# Swaps in a minibinder against archaemetzincin

The target is archaemetzincin from Nitrososphaerota, possibly a single domain of it.

Target sequence: MELLVISEVHDAELLDRVAEVISEIFGIKVRYSFVDTVVESVDYDISRGQYDAARVVERVRRGFVVKDLVLLVTDKDLYVDGLNFVFGYAPYPVGIISTHRLNPGFYGQPFDPSVFLKRVLTEAVHEVGHLVGLKHCRNPSCVMYFSNSILDTDRKGIYPCGRCVSMAREGVRRLSSSCL

Starting binder: QTAAEVKAEYEDFIEKNPIAVLDFLRNMAGRLVEMRRLFEEGNIDALNEYEVEGFTEEDYEDIREAFLEFARKALAKLSGEDAELVKEAIAKGE

All structures and binding outcomes here were computed rather than measured.

## Round 1: F55I

Once F55I was introduced, predicted binding weakened relative to the starting binder, which remained the template for further swaps. The binder's loop residue F55 only grazed target R138, as did isoleucine, so the contacts did not explain the decline.

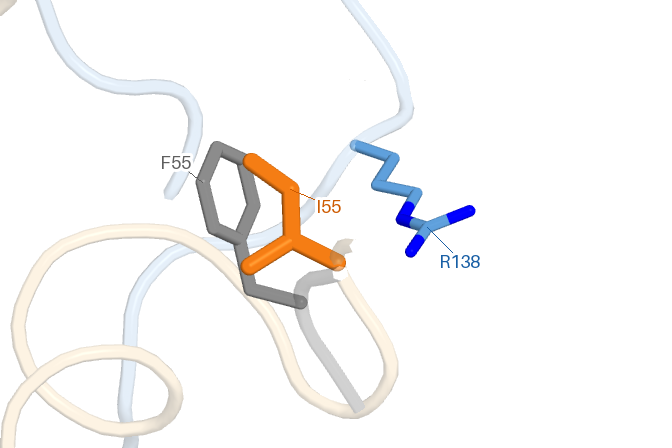
F55I beside target R138, with the old side chain gray, the new one orange and target residues blue. The close-ups each come from a single predicted structure, whose polar contacts are dashed; the description keeps to bonds found in a majority of the models.

## Round 2: N17Q+R26Q+E51F

The N17Q+R26Q+E51F variant was predicted to bind about as tightly as the template and was not kept. In binder helix 2, Q26 still lay against target N84 but lacked arginine's hydrogen bond to it. In helix 3, F51 retained the backbone hydrogen bond to target H136 and added packing on F146. Loop residue 17 brushed target Q109 either way. Gains and losses may have canceled.

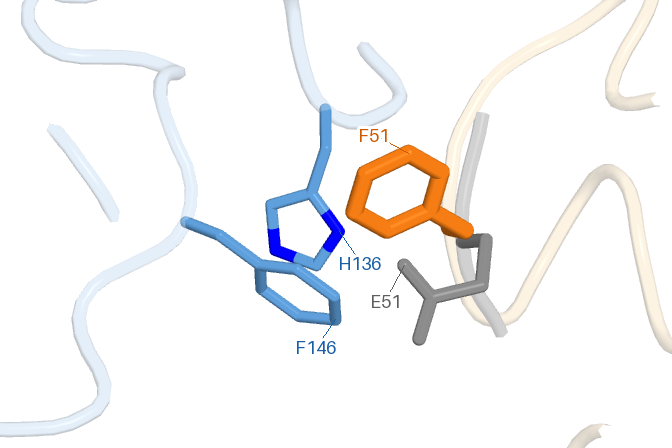
E51F with target H136 and F146.

## Round 3: R26L+V52E

R26L+V52E was evaluated, and the predicted effect on binding was unfavorable, so the template stood. Binder L26 packed on target N84 but could not hydrogen-bond to it. Loop residue V52 had rested on target H136, C137 and R138, whereas glutamate only skimmed them and K135. Since round 2 tolerated losing the same hydrogen bond, the lost valine packing was the likelier cause.

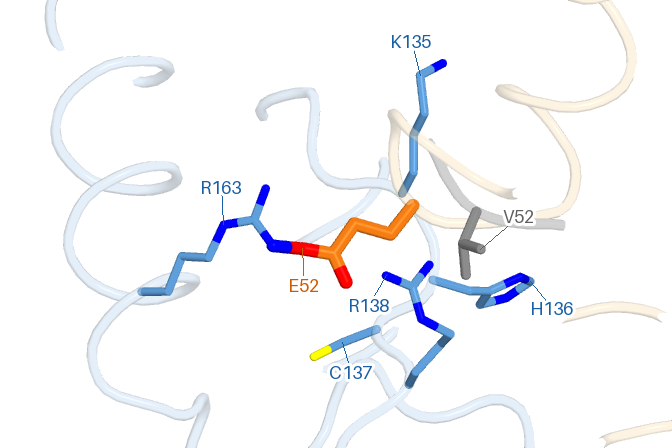
V52E with target K135, H136, C137, R138 and R163.

## Round 4: D23W

The binder bearing D23W greatly underperformed the template in predicted binding and was dropped. D23, in binder helix 2, had packed on target F85 and formed a salt bridge with R101. The variant could not be placed reliably on the target, probably because tryptophan removed the charge and added considerable bulk.

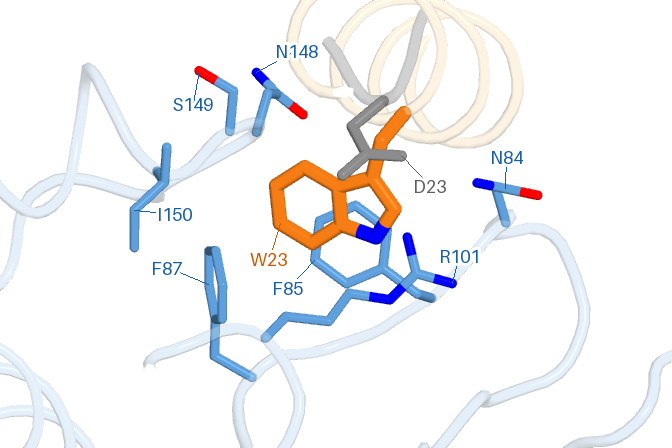
D23W laid onto the template's pose, with target residues including F85 and R101.

## Round 5: E51D

With E51D in place, the modelled interaction weakened, and the swap was discarded. The shorter binder side chain packed and formed a salt bridge with target R138, but the backbone hydrogen bonds from binder positions 50 and 51 to target H136 gave way to ones from E49 and V52. Binder V52 also stopped packing on H136, and R31 on N148. The new charge pair apparently did not repay this rearrangement.

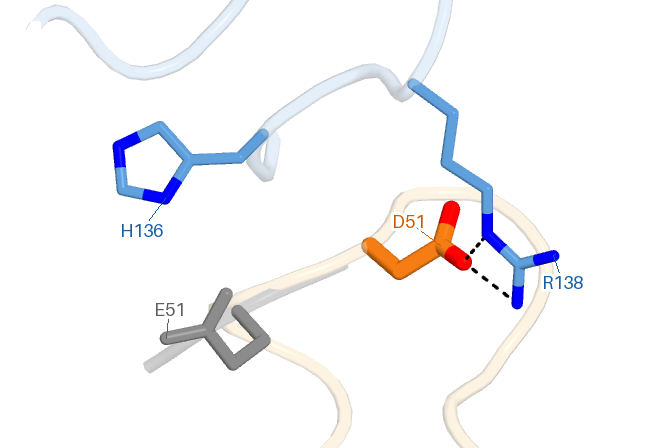
E51D with target H136 and R138, the old binder laid onto the new pose.

## Round 6: N17D

The N17D variant was predicted to bind more tightly and became the template. Where asparagine had brushed target Q109, aspartate packed on Y107. In binder helix 1, V6 gained packing on target P140, and Y10 gained hydrogen bonds to the backbone of L151 and D152, although R31 lost its packing on N148. The benefit may have come from better seating of helix 1, as D17 itself formed no salt bridge.

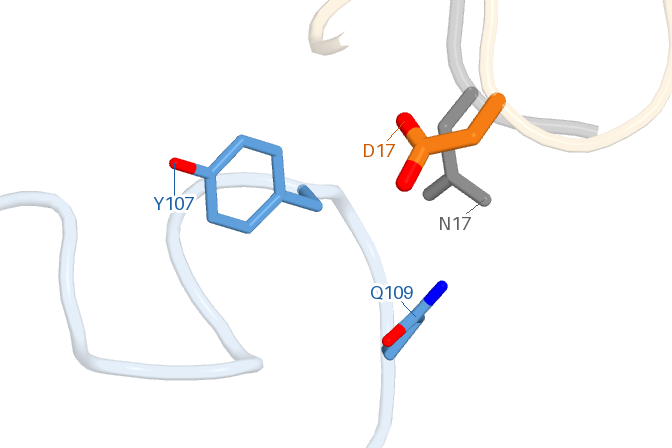
N17D with target Y107 and Q109.

## Round 7: R26L+R31F+V52A

The computed verdict on R26L+R31F+V52A was unfavorable, and none of the swaps was kept. Binder position 26 again lost its hydrogen bond to target N84. In helix 2, R31 had packed on target F146 and hydrogen-bonded to N148, while phenylalanine merely grazed G82 and L83. Binder A52 made a backbone hydrogen bond with target H136 but lacked valine's packing. Any of these losses could have contributed.

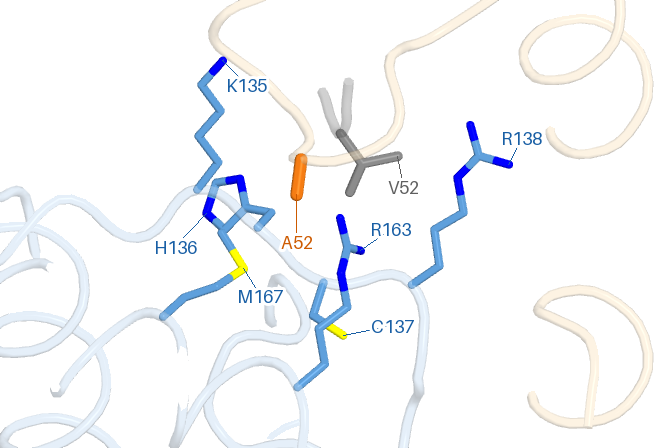
V52A with target residues including H136, C137 and R138.

## Round 8: V6D+Y10L+R26S

The binder bearing V6D+Y10L+R26S fell far below the template in predicted binding and was set aside, with no dependable bound arrangement. Binder V6 had packed on target P140 and R155, Y10 had packed and hydrogen-bonded at L151 and D152, and R26 had hydrogen-bonded to N84. A charge at a nonpolar contact and the loss of the tyrosine hydroxyl were both plausible causes, though neither was tested alone.

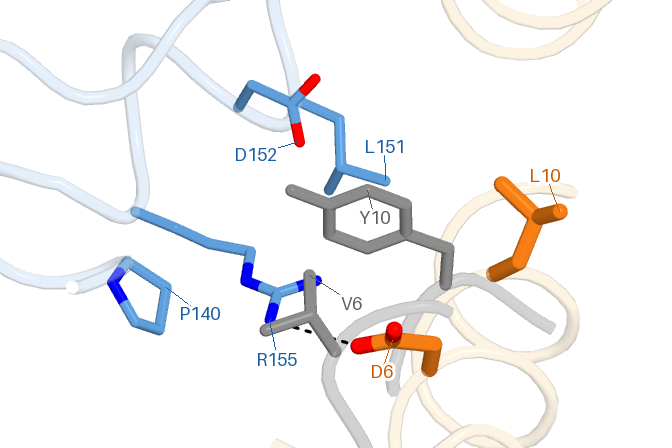
Y10L and V6D with target P140, L151, D152 and R155.

## Round 9: M28Q

Once M28Q was introduced, predicted binding weakened sharply, so methionine stayed. This residue of binder helix 2 traded packing on target N148 for a hydrogen bond to it. Meanwhile, binder D17 and A20 lost their packing on target Y107, and Y10 lost its bond to the L151 backbone while gaining one to S149. The nonpolar methionine may have helped position the binder across the whole site.

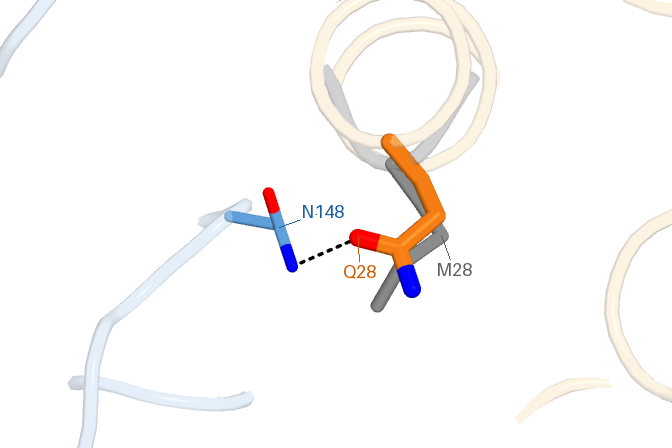
M28Q beside target N148.

## Round 10: F24R+N27D

The F24R+N27D variant was expected to bind far less tightly than the template and was rejected; its placement on the target was uncertain. In binder helix 2, F24 had packed on target N148 and D152, while N27 had hydrogen-bonded to the backbone of N84, F85 and N148. Aspartate lacks the amide that can donate to backbone carbonyls, and arginine put a charge at a packing position. Either could have disrupted the fit.

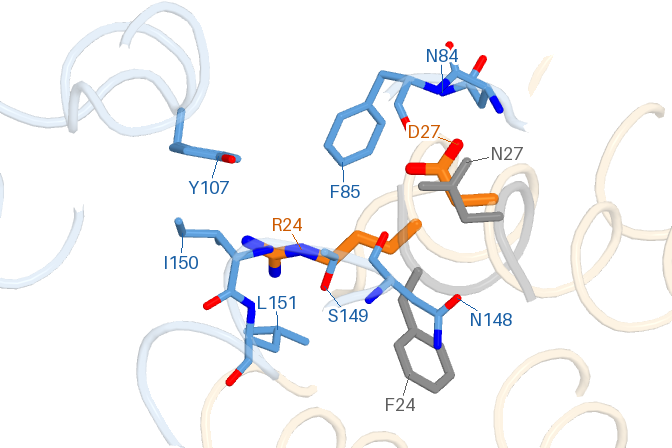
N27D and F24R laid onto the template's pose, with target residues including N84, F85 and N148.

## Round 11: V21S

V21S was assessed as strongly unfavorable for predicted binding, leaving the template unchanged. V21, in binder helix 2, had only grazed target L151, and serine made no lasting contact. Yet binder Y10 lost its bonds to the backbone of target L151 and D152, and V6 lost its packing on R155. Valine may have supported helix 1 from within the binder.

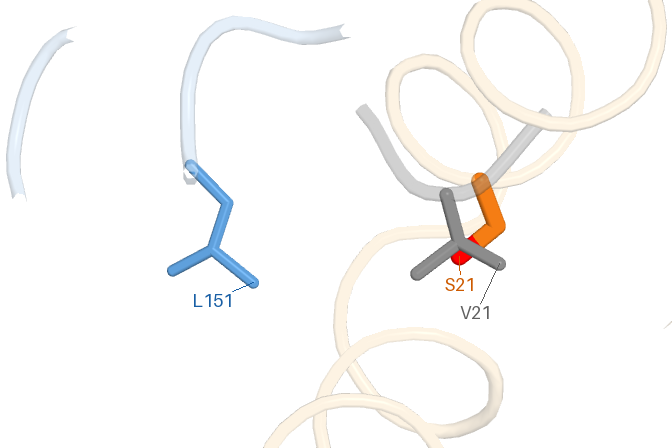
V21S beside target L151.

## Round 12: F24L+G30S

The binder bearing F24L+G30S outperformed the template in predicted binding and replaced it. Both swaps lay in helix 2. L24 kept the packing on target N148 but not on D152. Glycine had barely reached target G82, whereas S30 packed on L83 and hydrogen-bonded to N84. Binder N27 also gained a bond to N84 while losing its packing on L83, and R26 now bonded to N84 through the backbone. A closer fit to this target loop may have helped, but the swaps could not be credited separately.

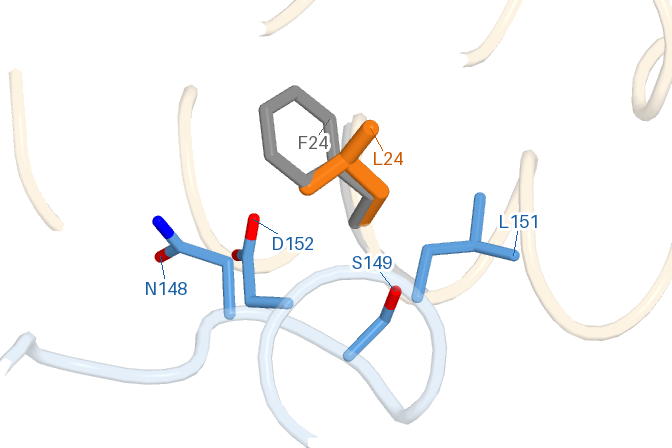
F24L with target N148, S149, L151 and D152.

## Round 13: D17A+L24I+S30D

With D17A+L24I+S30D, the modelled interaction became much weaker, and the template was retained. Binder A17 still packed on target Y107, but I24 lay on F85 and S149 instead of N148, and D30 lost serine's packing on L83 and bond to N84. Binder V6 also lost its hold on target P140 and R155. Isoleucine's branching near the backbone or aspartate's charge may have spoiled the fit, though losing D17 could also have mattered.

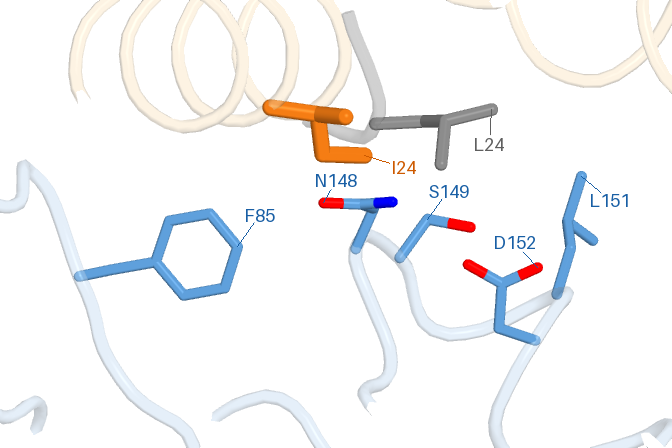
L24I with target F85, N148, S149, L151 and D152.

## Round 14: Y10H+F13I

The Y10H+F13I variant was predicted to bind much less tightly than the template and was not carried forward. Both new residues in binder helix 1 still packed on target L151. However, H10 lost tyrosine's hydrogen bonds to L151 and D152 and its packing on D152 and R155. Histidine was probably too short to stand in for tyrosine, although F13I may have shared the blame.

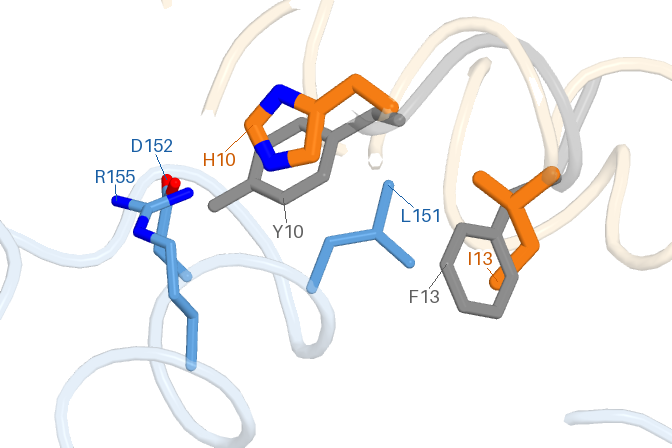
Y10H and F13I with target L151, D152 and R155.

## Round 15: V6L+N27T+Y50R

The computed effect of V6L+N27T+Y50R was strongly unfavorable, so the template held. The binder shifted on the target, and none of the new residues made a persistent contact. Binder Y50 had only brushed target H136, so the likelier causes were the loss of V6's packing on P140 and R155 and of N27's bonds to N84, F85 and N148. Threonine has neither asparagine's reach nor its amide.

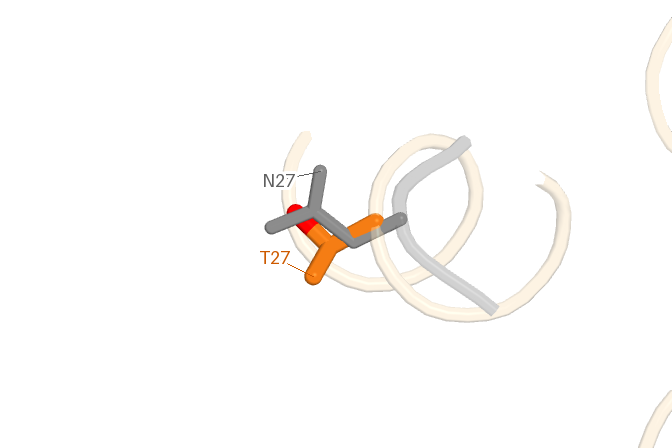
N27T, with the old binder laid onto the new pose and no target residue close enough to draw.

## Round 16: F13I+D23P

The binder bearing F13I+D23P trailed the template by a wide margin in predicted binding and was dropped. No trustworthy complex emerged. Binder F13 had packed on target L151, and D23 had engaged F85 and R101. Proline removed the charge, as tryptophan had in round 4, and may also have distorted helix 2. The share due to F13I remained unknown.

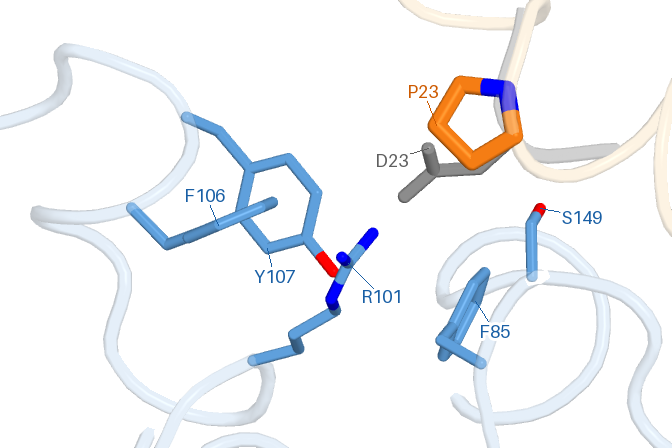
D23P laid onto the template's pose, with target residues including F85 and R101.

## Round 17: K7Y+Y50F+G54N

Once K7Y+Y50F+G54N was introduced, predicted binding strengthened, and this variant became the template. In binder helix 1, K7 had grazed target Y145 and D152, while tyrosine made no lasting contact. F50 in helix 3 brushed target H136 as before, and loop residue N54 kept glycine's backbone hydrogen bond to R138. Binder N27 even lost one bond to target N84. These contacts did not account for the gain.

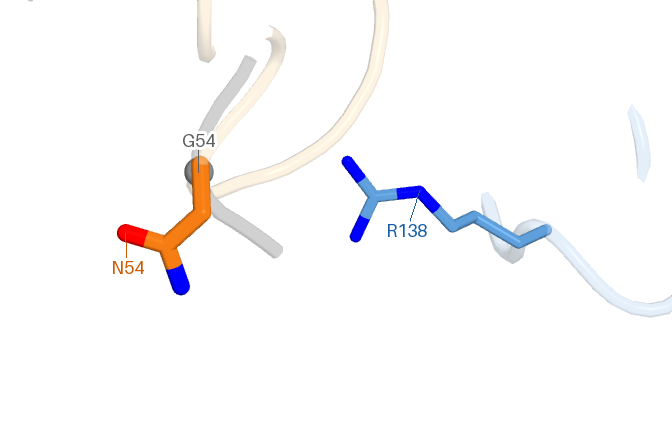
G54N beside target R138.

## The final design

The best design carried K7Y+N17D+F24L+G30S+Y50F+G54N. It was predicted to bind far better than the starting binder, with a confidently modelled interface.

Final binder: QTAAEVYAEYEDFIEKDPIAVLDLLRNMASRLVEMRRLFEEGNIDALNEFEVENFTEEDYEDIREAFLEFARKALAKLSGEDAELVKEAIAKGE

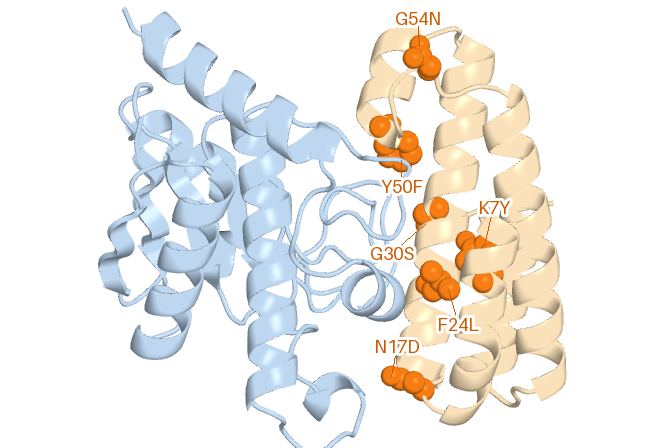
The final complex, with the target pale blue, the binder pale orange and side chains that differ from the start as orange spheres.

## What this target wants from a binder

In helix 2, the predictions favored an acidic D23 against target R101 and F85, and an amide at N27 for the backbone of target N84, F85 and N148. They favored nonpolar L24 and M28 against target N148, R31 reaching N148 and F146, and a small polar S30 against L83. In the preceding loop, aspartate beside target Y107 was preferred to asparagine at position 17.

In helix 1, the favored set was a compact V6 on target P140 and R155, a hydrogen-bonding Y10 at L151 and D152, and an aromatic F13 on L151. On the other flank, binder V52 packed along target H136 to R138, while E49 and D59, both untested, paired with target K135 and R138.

The predictions argued against polar replacements for binder V21 and M28, against tryptophan or proline at 23, and against trading existing packing for an isolated hydrogen bond or salt bridge. Even the lightly contacting V21 and F55 were better left in place. Preferences at positions 6, 10, 13, 24, 27, 30, 31 and 52 were less certain, because they came only from combined swaps.